The target is the bacterial co-chaperonin GroES.

Target sequence: MNLKPLGDRIVIEPLSKEEREGKTTSGIVIPDTAEKERPEEGKVVAVGPGKMSEDGRIIPMSLKIGARVLFTKYGPHEVKVEGKEYLIAREEDVLAVIE

Starting binder sequence: SERERRRAIREMRRILAEIIRLRRRLRRVNRRAFEFYDSEVDRLERNLRDLVRDRASSRDIRILRRNLEDTLRFIEEALRAS

Backbone model:
Amino acid sequence: MNLKPLGDRIVIEPLSKEEREGKTTSGIVIPDTAEKERPEEGKVVAVGPGKMSEDGRIIPMSLKIGARVLFTKYGPHEVKVEGKEYLIAREEDVLAVIE
Amino acid sequence: SERERRRAIREMRRILAEIIRLRRRLRRVNRRAFEFYDSEVDRLERNLRDLVRDRASSRDIRILRRNLEDTLRFIEEALRAS
């Protein structure tokens, strides 16, 4: 599947709570409401070519494929392609890169 | 200011209501576009509810308002292309 972002957009594959925490926790389910105000986390799987400035130059992207990023849930648009959910966000809406 | 916050929220609610209305038209005339935007419209509705409940920051308000405005424009364009 190839979802190719335009401009300064990135495609993010969101990480589940289990993936973010790293280890399998015995099947205790925490209600979604317990995560109010927490940034979301995901992995960049595609990066756009960069935004074109008014003088026609491409402003380079800072994020790279494979980067693990934090973002507010209000930044991305959710899209579904072939049954799988992805997030499309502008690079400026990313809060931080997790190394 | 609190007055500016309340004004922004009222406008976002108005935009969301129009998006939901247009989604019904999209379902009838452009099923591919409807399927593409359907979950995003639901997500925007949840996000606006959460933004108000949690008293989200001015930054988050600006971001969600932008996303609402973008989604309205995209759906309008998809309807015109149908």

All structures and changes in binding described here are computational predictions, and none has been measured.

## Mutant 1: D60Q

The swap D60Q is predicted to be tolerated, and the starting design remains the baseline. Asp60, in the binder's third helix, hydrogen bonds to target Thr72 and rests against target Tyr74. Glutamine keeps the contact with the ring but gives up the bond, which suggests that neither this bond nor the negative charge is essential.

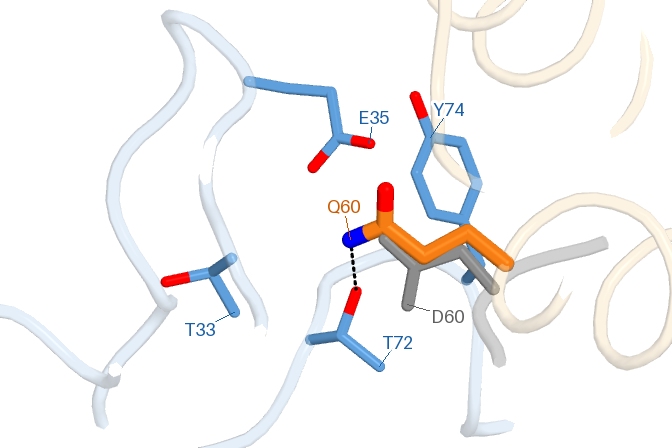
D60Q near target Thr72 and Tyr74, with the old side chain in gray, the new one in orange and target residues in blue. Each close-up shows one of several predicted models, with close polar atoms joined by dashes; a bond that most other predictions lack is treated as absent in the text.

## Mutant 2: R59G

R59G comes out level with the baseline in the prediction and is not kept. Binder Arg59, also in helix 3, only grazes target Thr72, Glu92, Asp93 and Leu95. Glycine makes no lasting contact, so those glancing interactions appear to contribute little.

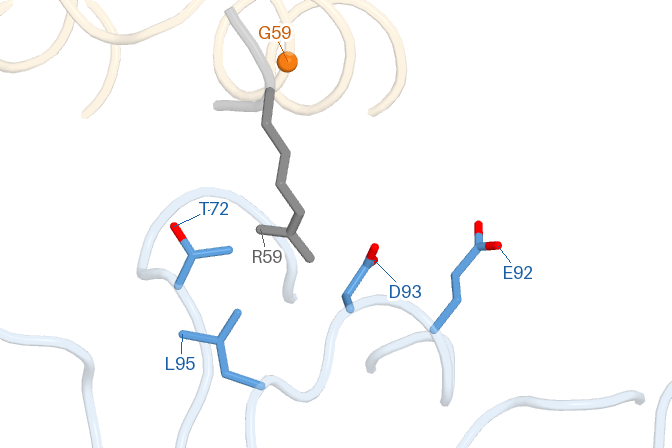
R59G with target Thr72, Glu92, Asp93 and Leu95.

## Mutant 3: N67Y

N67Y brings a large predicted loss and is discarded. From helix 3, binder Asn67 hydrogen bonds to the backbone of target Tyr74 and Gly75, and both bonds to and lies against target His77. The mutant cannot be placed reliably on the target, so its contacts are unknown. A bulky ring plausibly does not fit where a small amide approaches the target backbone so closely.

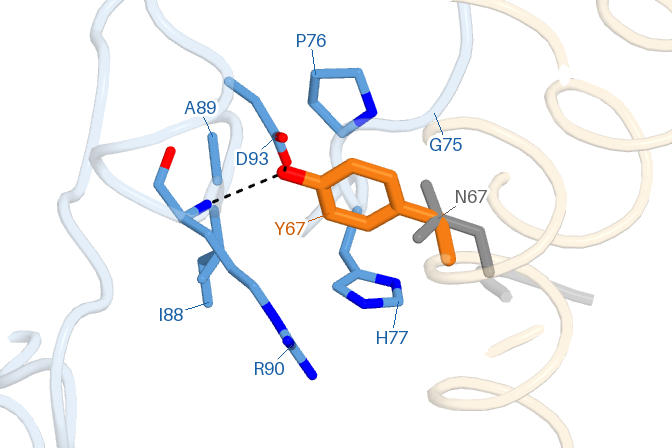
N67Y among target residues including Gly75, Pro76, His77 and Arg90.

## Mutant 4: R59H

The prediction is essentially unchanged by R59H, and the baseline stands. Histidine loses the binder arginine's faint contacts around target Glu92 and Asp93 and forms no stable ones of its own. Despite those nearby acids, a positive charge seems unnecessary here.

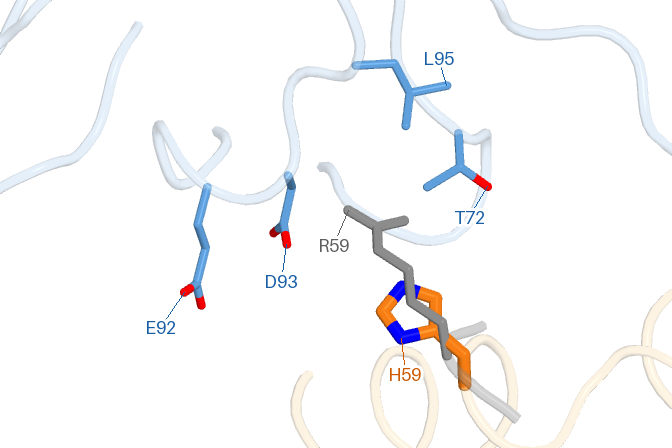
R59H beside target Thr72, Glu92, Asp93 and Leu95.

## Mutant 5: L51I

L51I, in the binder's second helix, is predicted to be neutral and is not adopted. Leu51 sits against target Tyr74 and also hydrogen bonds to it through the binder backbone. Isoleucine preserves the packing without the bond, suggesting that hydrophobic contact with the ring is sufficient at this position.

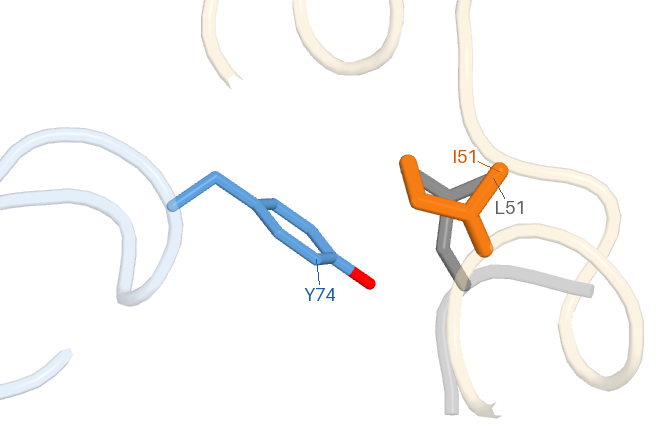
L51I next to target Tyr74.

## Mutant 6: D70N

D70N comes out behind in the prediction and is dropped. Binder Asp70, in helix 3, forms a salt bridge with target Arg90. Asparagine has nearly the same shape but no charge, so loss of that pairing is the likely cause, although the modelled complex is too uncertain to confirm it.

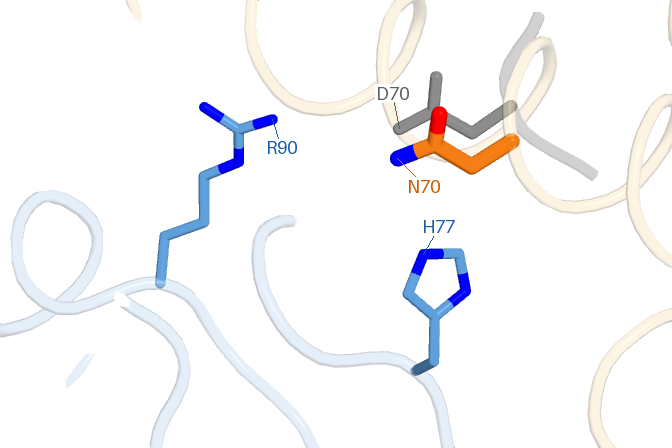
D70N with target His77 and Arg90.

## Mutant 7: N47W

N47W is predicted to be severely damaging and is rejected. Binder Asn47, in helix 2, hydrogen bonds to the backbone of target Lys73 and leans on target Tyr74. No dependable binding arrangement emerges with tryptophan. The indole is probably too large to sit against this target loop and reproduce the amide's bond.

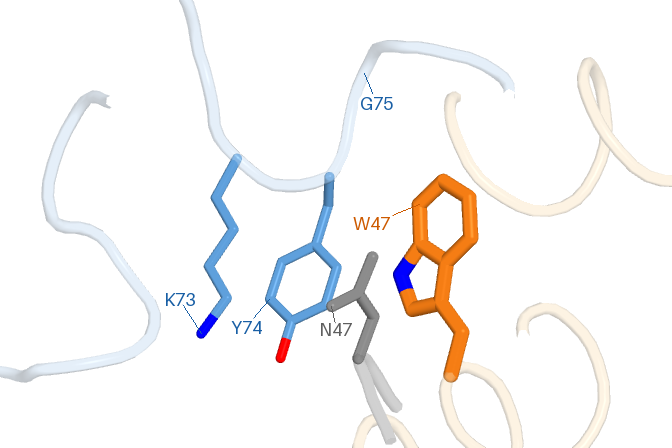
N47W beside target Lys73, Tyr74 and Gly75.

## Mutant 8: D70P

D70P gives a predicted loss, so the binder retains Asp70. The salt bridge to target Arg90 disappears, and proline makes no sustained contact in its place. As with asparagine, the missing charge may explain the result. Proline also lacks a backbone NH and could disturb the helix.

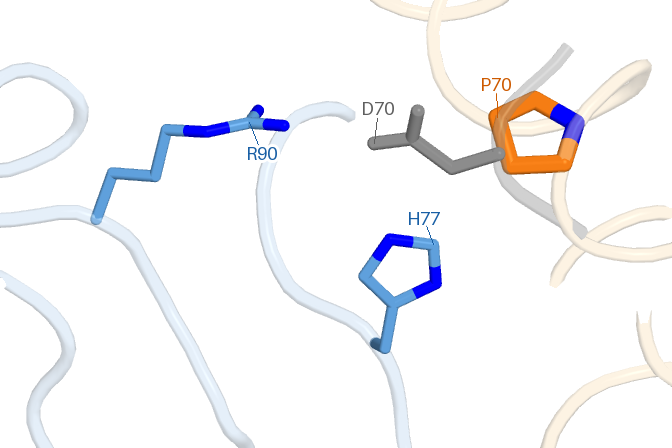
D70P near target His77 and Arg90.

## Mutant 9: N67H

With N67H, the binder falls behind the baseline in the prediction, and the swap is set aside. Histidine still bonds to the backbone of target Tyr74 and keeps both the bond and the packing with target His77, but it loses the bond to the backbone of target Gly75. This partial imitation of asparagine may be why it costs less than tyrosine.

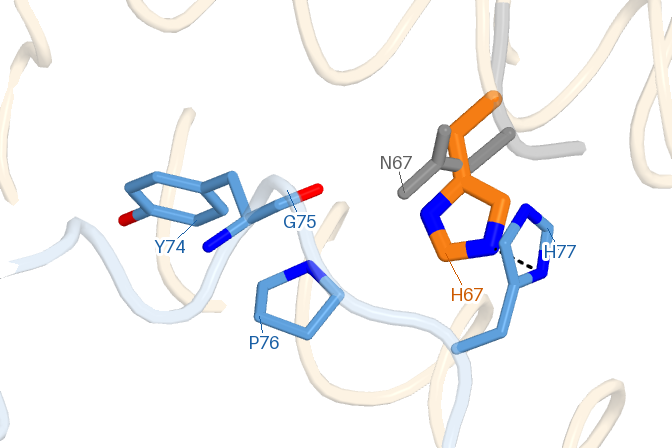
N67H with target Tyr74, Gly75, Pro76 and His77.

## Mutant 10: D70E

D70E yields a predicted gain and becomes the new baseline. Glutamate maintains the salt bridge to target Arg90 and adds a hydrogen bond and packing with target His77. Elsewhere, binder Phe36 gains contact with target Val81. The extra methylene apparently lets the side chain reach the histidine while preserving the charge that asparagine and proline remove.

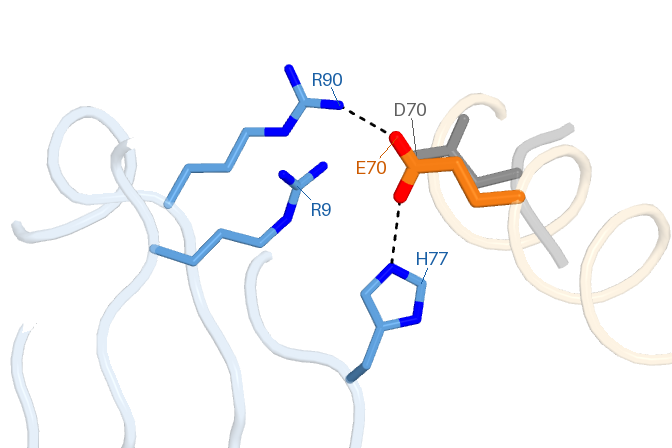
D70E with target Arg9, His77 and Arg90.

## Mutant 11: N67D

N67D comes out far behind the new baseline in the prediction and is discarded. Binder Asn67 bonds to the backbone of target Tyr74 and Gly75, whereas the mutant has no trustworthy modelled position. Aspartate matches asparagine in size, but it is charged and cannot donate hydrogen bonds to backbone carbonyls. Taken with tyrosine and histidine, it suggests that the site needs a compact, neutral donor.

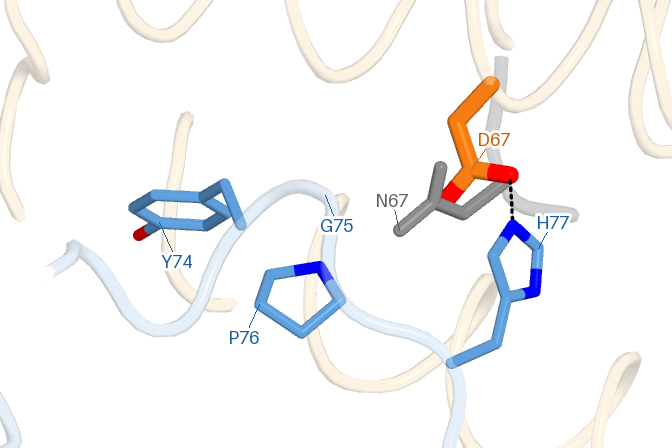
N67D alongside target Tyr74, Gly75, Pro76 and His77.

## Mutant 12: L79I

L79I makes no appreciable difference to the prediction and is not kept. Neither leucine nor isoleucine engages the target from this position late in binder helix 3, consistent with a conservative change outside the interface.

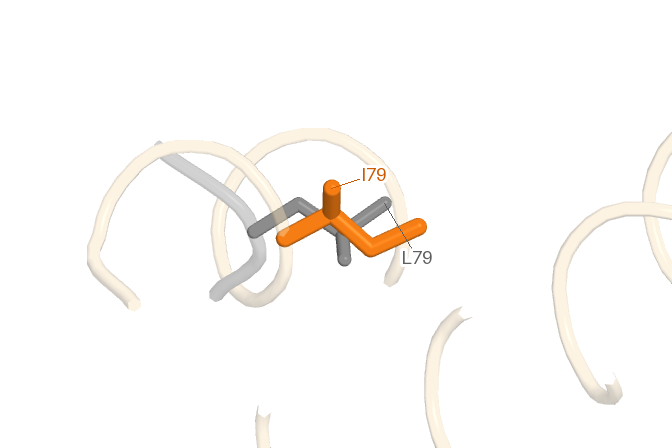
L79I, with no target residue close enough to draw.

## Mutant 13: A56M

A56M is predicted to be damaging, and the baseline is retained. Ala56, in the loop between binder helices 2 and 3, nestles against target Tyr74. Methionine loses that contact, and the tyrosine also loses its packing with binder Leu64 and its bond to the backbone of binder Leu51. The longer side chain probably disrupts the snug pocket around the ring.

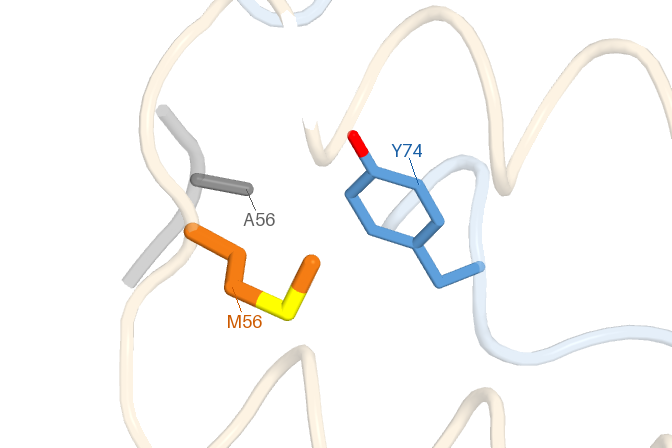
A56M next to target Tyr74.

## Mutant 14: S82A

S82A ties with the baseline in the prediction and is not carried forward. The binder's last residue has no persistent contact with the target as either serine or alanine, so its hydroxyl appears dispensable.

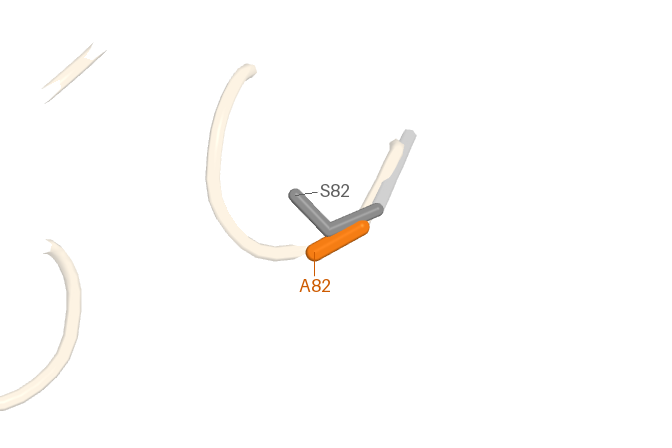
S82A, with no target residue within drawing range.

## Mutant 15: E40N

E40N produces a large predicted gain and joins D70E in the baseline. Binder Glu40, in helix 2, lies against target His77 and Glu78, hydrogen bonding to the former and to the backbone of the latter. Asparagine gives up the bond to His77, keeps the other contacts and adds a backbone-to-backbone bond with Glu78. Binder Tyr37 now bonds to target His77 and packs against it and target Val79, while binder Leu51 loses its backbone bond to target Tyr74.

A reasonable inference is that removing a negative charge near the acidic target Glu78 lets helix 2 settle more closely along this target strand.

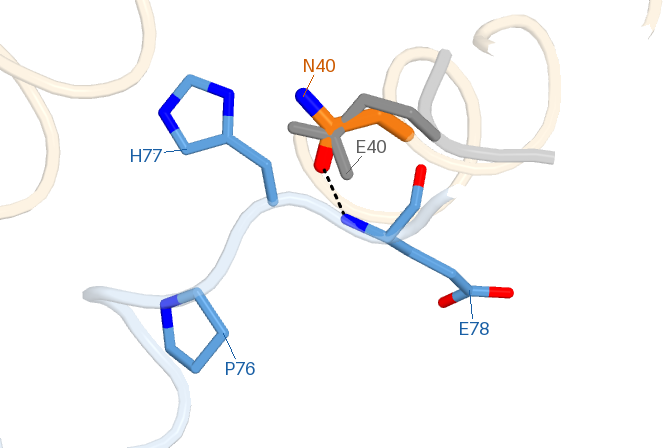
E40N with target Pro76, His77 and Glu78.

## Mutant 16: N40Q

N40Q is predicted to be tolerated without improving on the baseline, so binder Asn40 stays. Glutamine keeps the bonds to the backbone of target Glu78 and the contact with target His77, though it no longer packs against Glu78. Because glutamine is as long as the original glutamate, the preceding gain probably comes from replacing an acid with a neutral amide, with length mattering little.

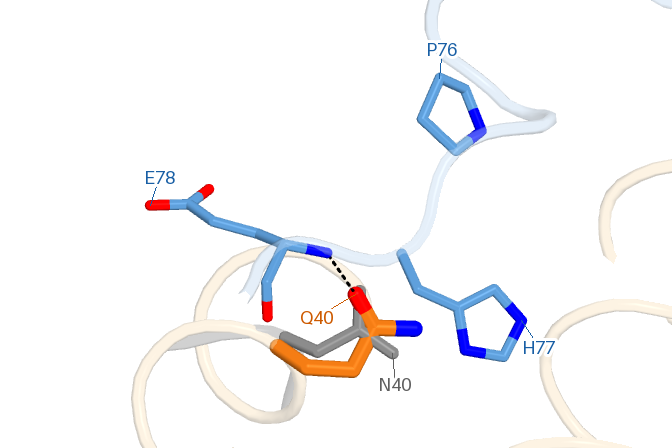
N40Q beside target Pro76, His77 and Glu78.

## Mutant 17: S58A

S58A brings neither a predicted gain nor a loss, and the baseline holds. Position 58 lies near the start of binder helix 3, where neither serine nor alanine makes regular contact with the target.

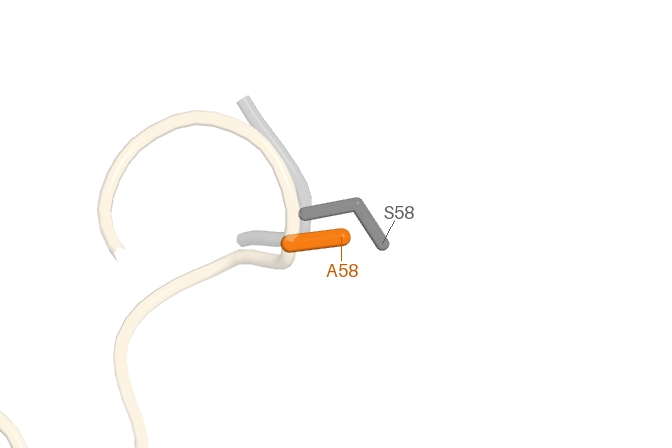
S58A, with no target residue near enough to show.

## Mutant 18: F36L

F36L comes out about even in the prediction and is not adopted. Binder Phe36, in helix 2, covers target Leu3, Val79 and Val81, and its backbone bonds to that of target Lys80. Leucine retains only the Val79 contact and the backbone bond. A smaller hydrophobic side chain thus seems adequate for this nonpolar patch.

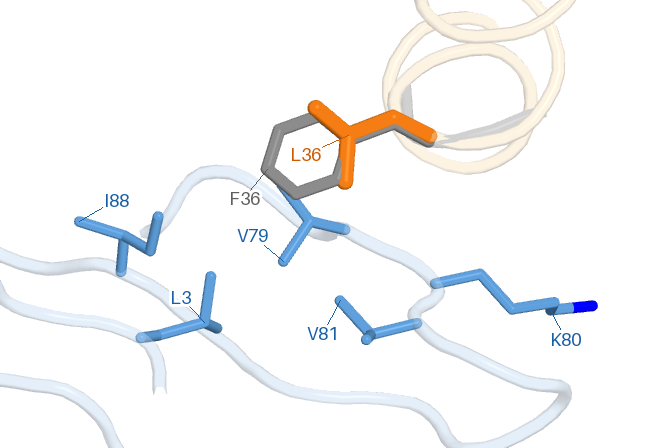
F36L among target Leu3, Val79, Lys80, Val81 and Ile88.

## Mutant 19: R59E

R59E leaves the prediction much as it is, and the baseline does not change. Binder Arg59 now just brushes target Glu92, and glutamate makes no stable contact. Tolerance of charge reversal, as well as of glycine and histidine, marks this position as probably peripheral.

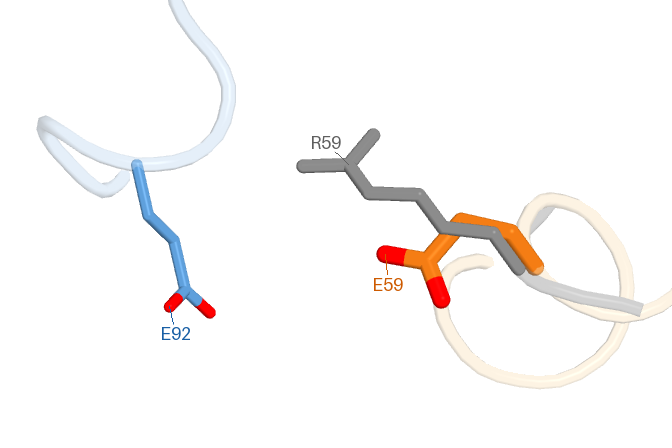
R59E near target Glu92.

## The resulting design

The best design overall is E40N/D70E, which comes out far ahead of the starting binder in the prediction and has a confidently modelled interface.

Final binder sequence: SERERRRAIREMRRILAEIIRLRRRLRRVNRRAFEFYDSNVDRLERNLRDLVRDRASSRDIRILRRNLEETLRFIEEALRAS

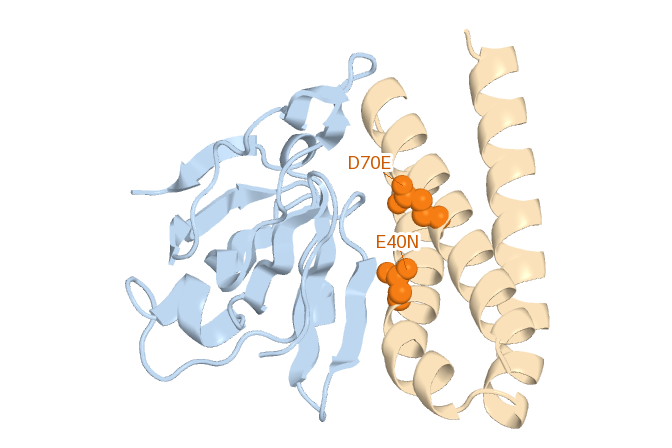
The final complex, with the target in pale blue, the binder in pale orange and the side chains changed by E40N/D70E as orange spheres.

The predictions favor a binder that follows the target from Lys73 to Val81 and meets its exposed backbone with neutral amides. Binder Asn47 bonds to the backbone of target Lys73, and binder Asn67 to that of target Tyr74, Gly75 and Pro76. Every replacement tried at these positions is a predicted loss. At binder position 40, either asparagine or glutamine suits the target strand at His77 and Glu78.

Nonpolar contacts flank these bonds. Target Tyr74 is surrounded by binder residues including Leu51, Ala56, Ile63 and Leu64, with isoleucine acceptable at 51 and the small alanine preferred at 56. Binder Phe36 and Tyr37 cover the region around target Val79, and leucine also serves at 36. Binder position 70 favors a negative charge for target Arg90, best supplied by glutamate, which also reaches target His77. Binder Arg43, Asp50 and Arg66 form further modelled salt bridges, though no swap tests their importance.

The swaps tried at binder positions 58, 59, 60, 79 and 82 offer no predicted advantage. What the predictions disfavor in the binder is a bulky ring at 47 or 67, an acid at 40 or 67, a long side chain at 56, and loss of the negative charge at 70.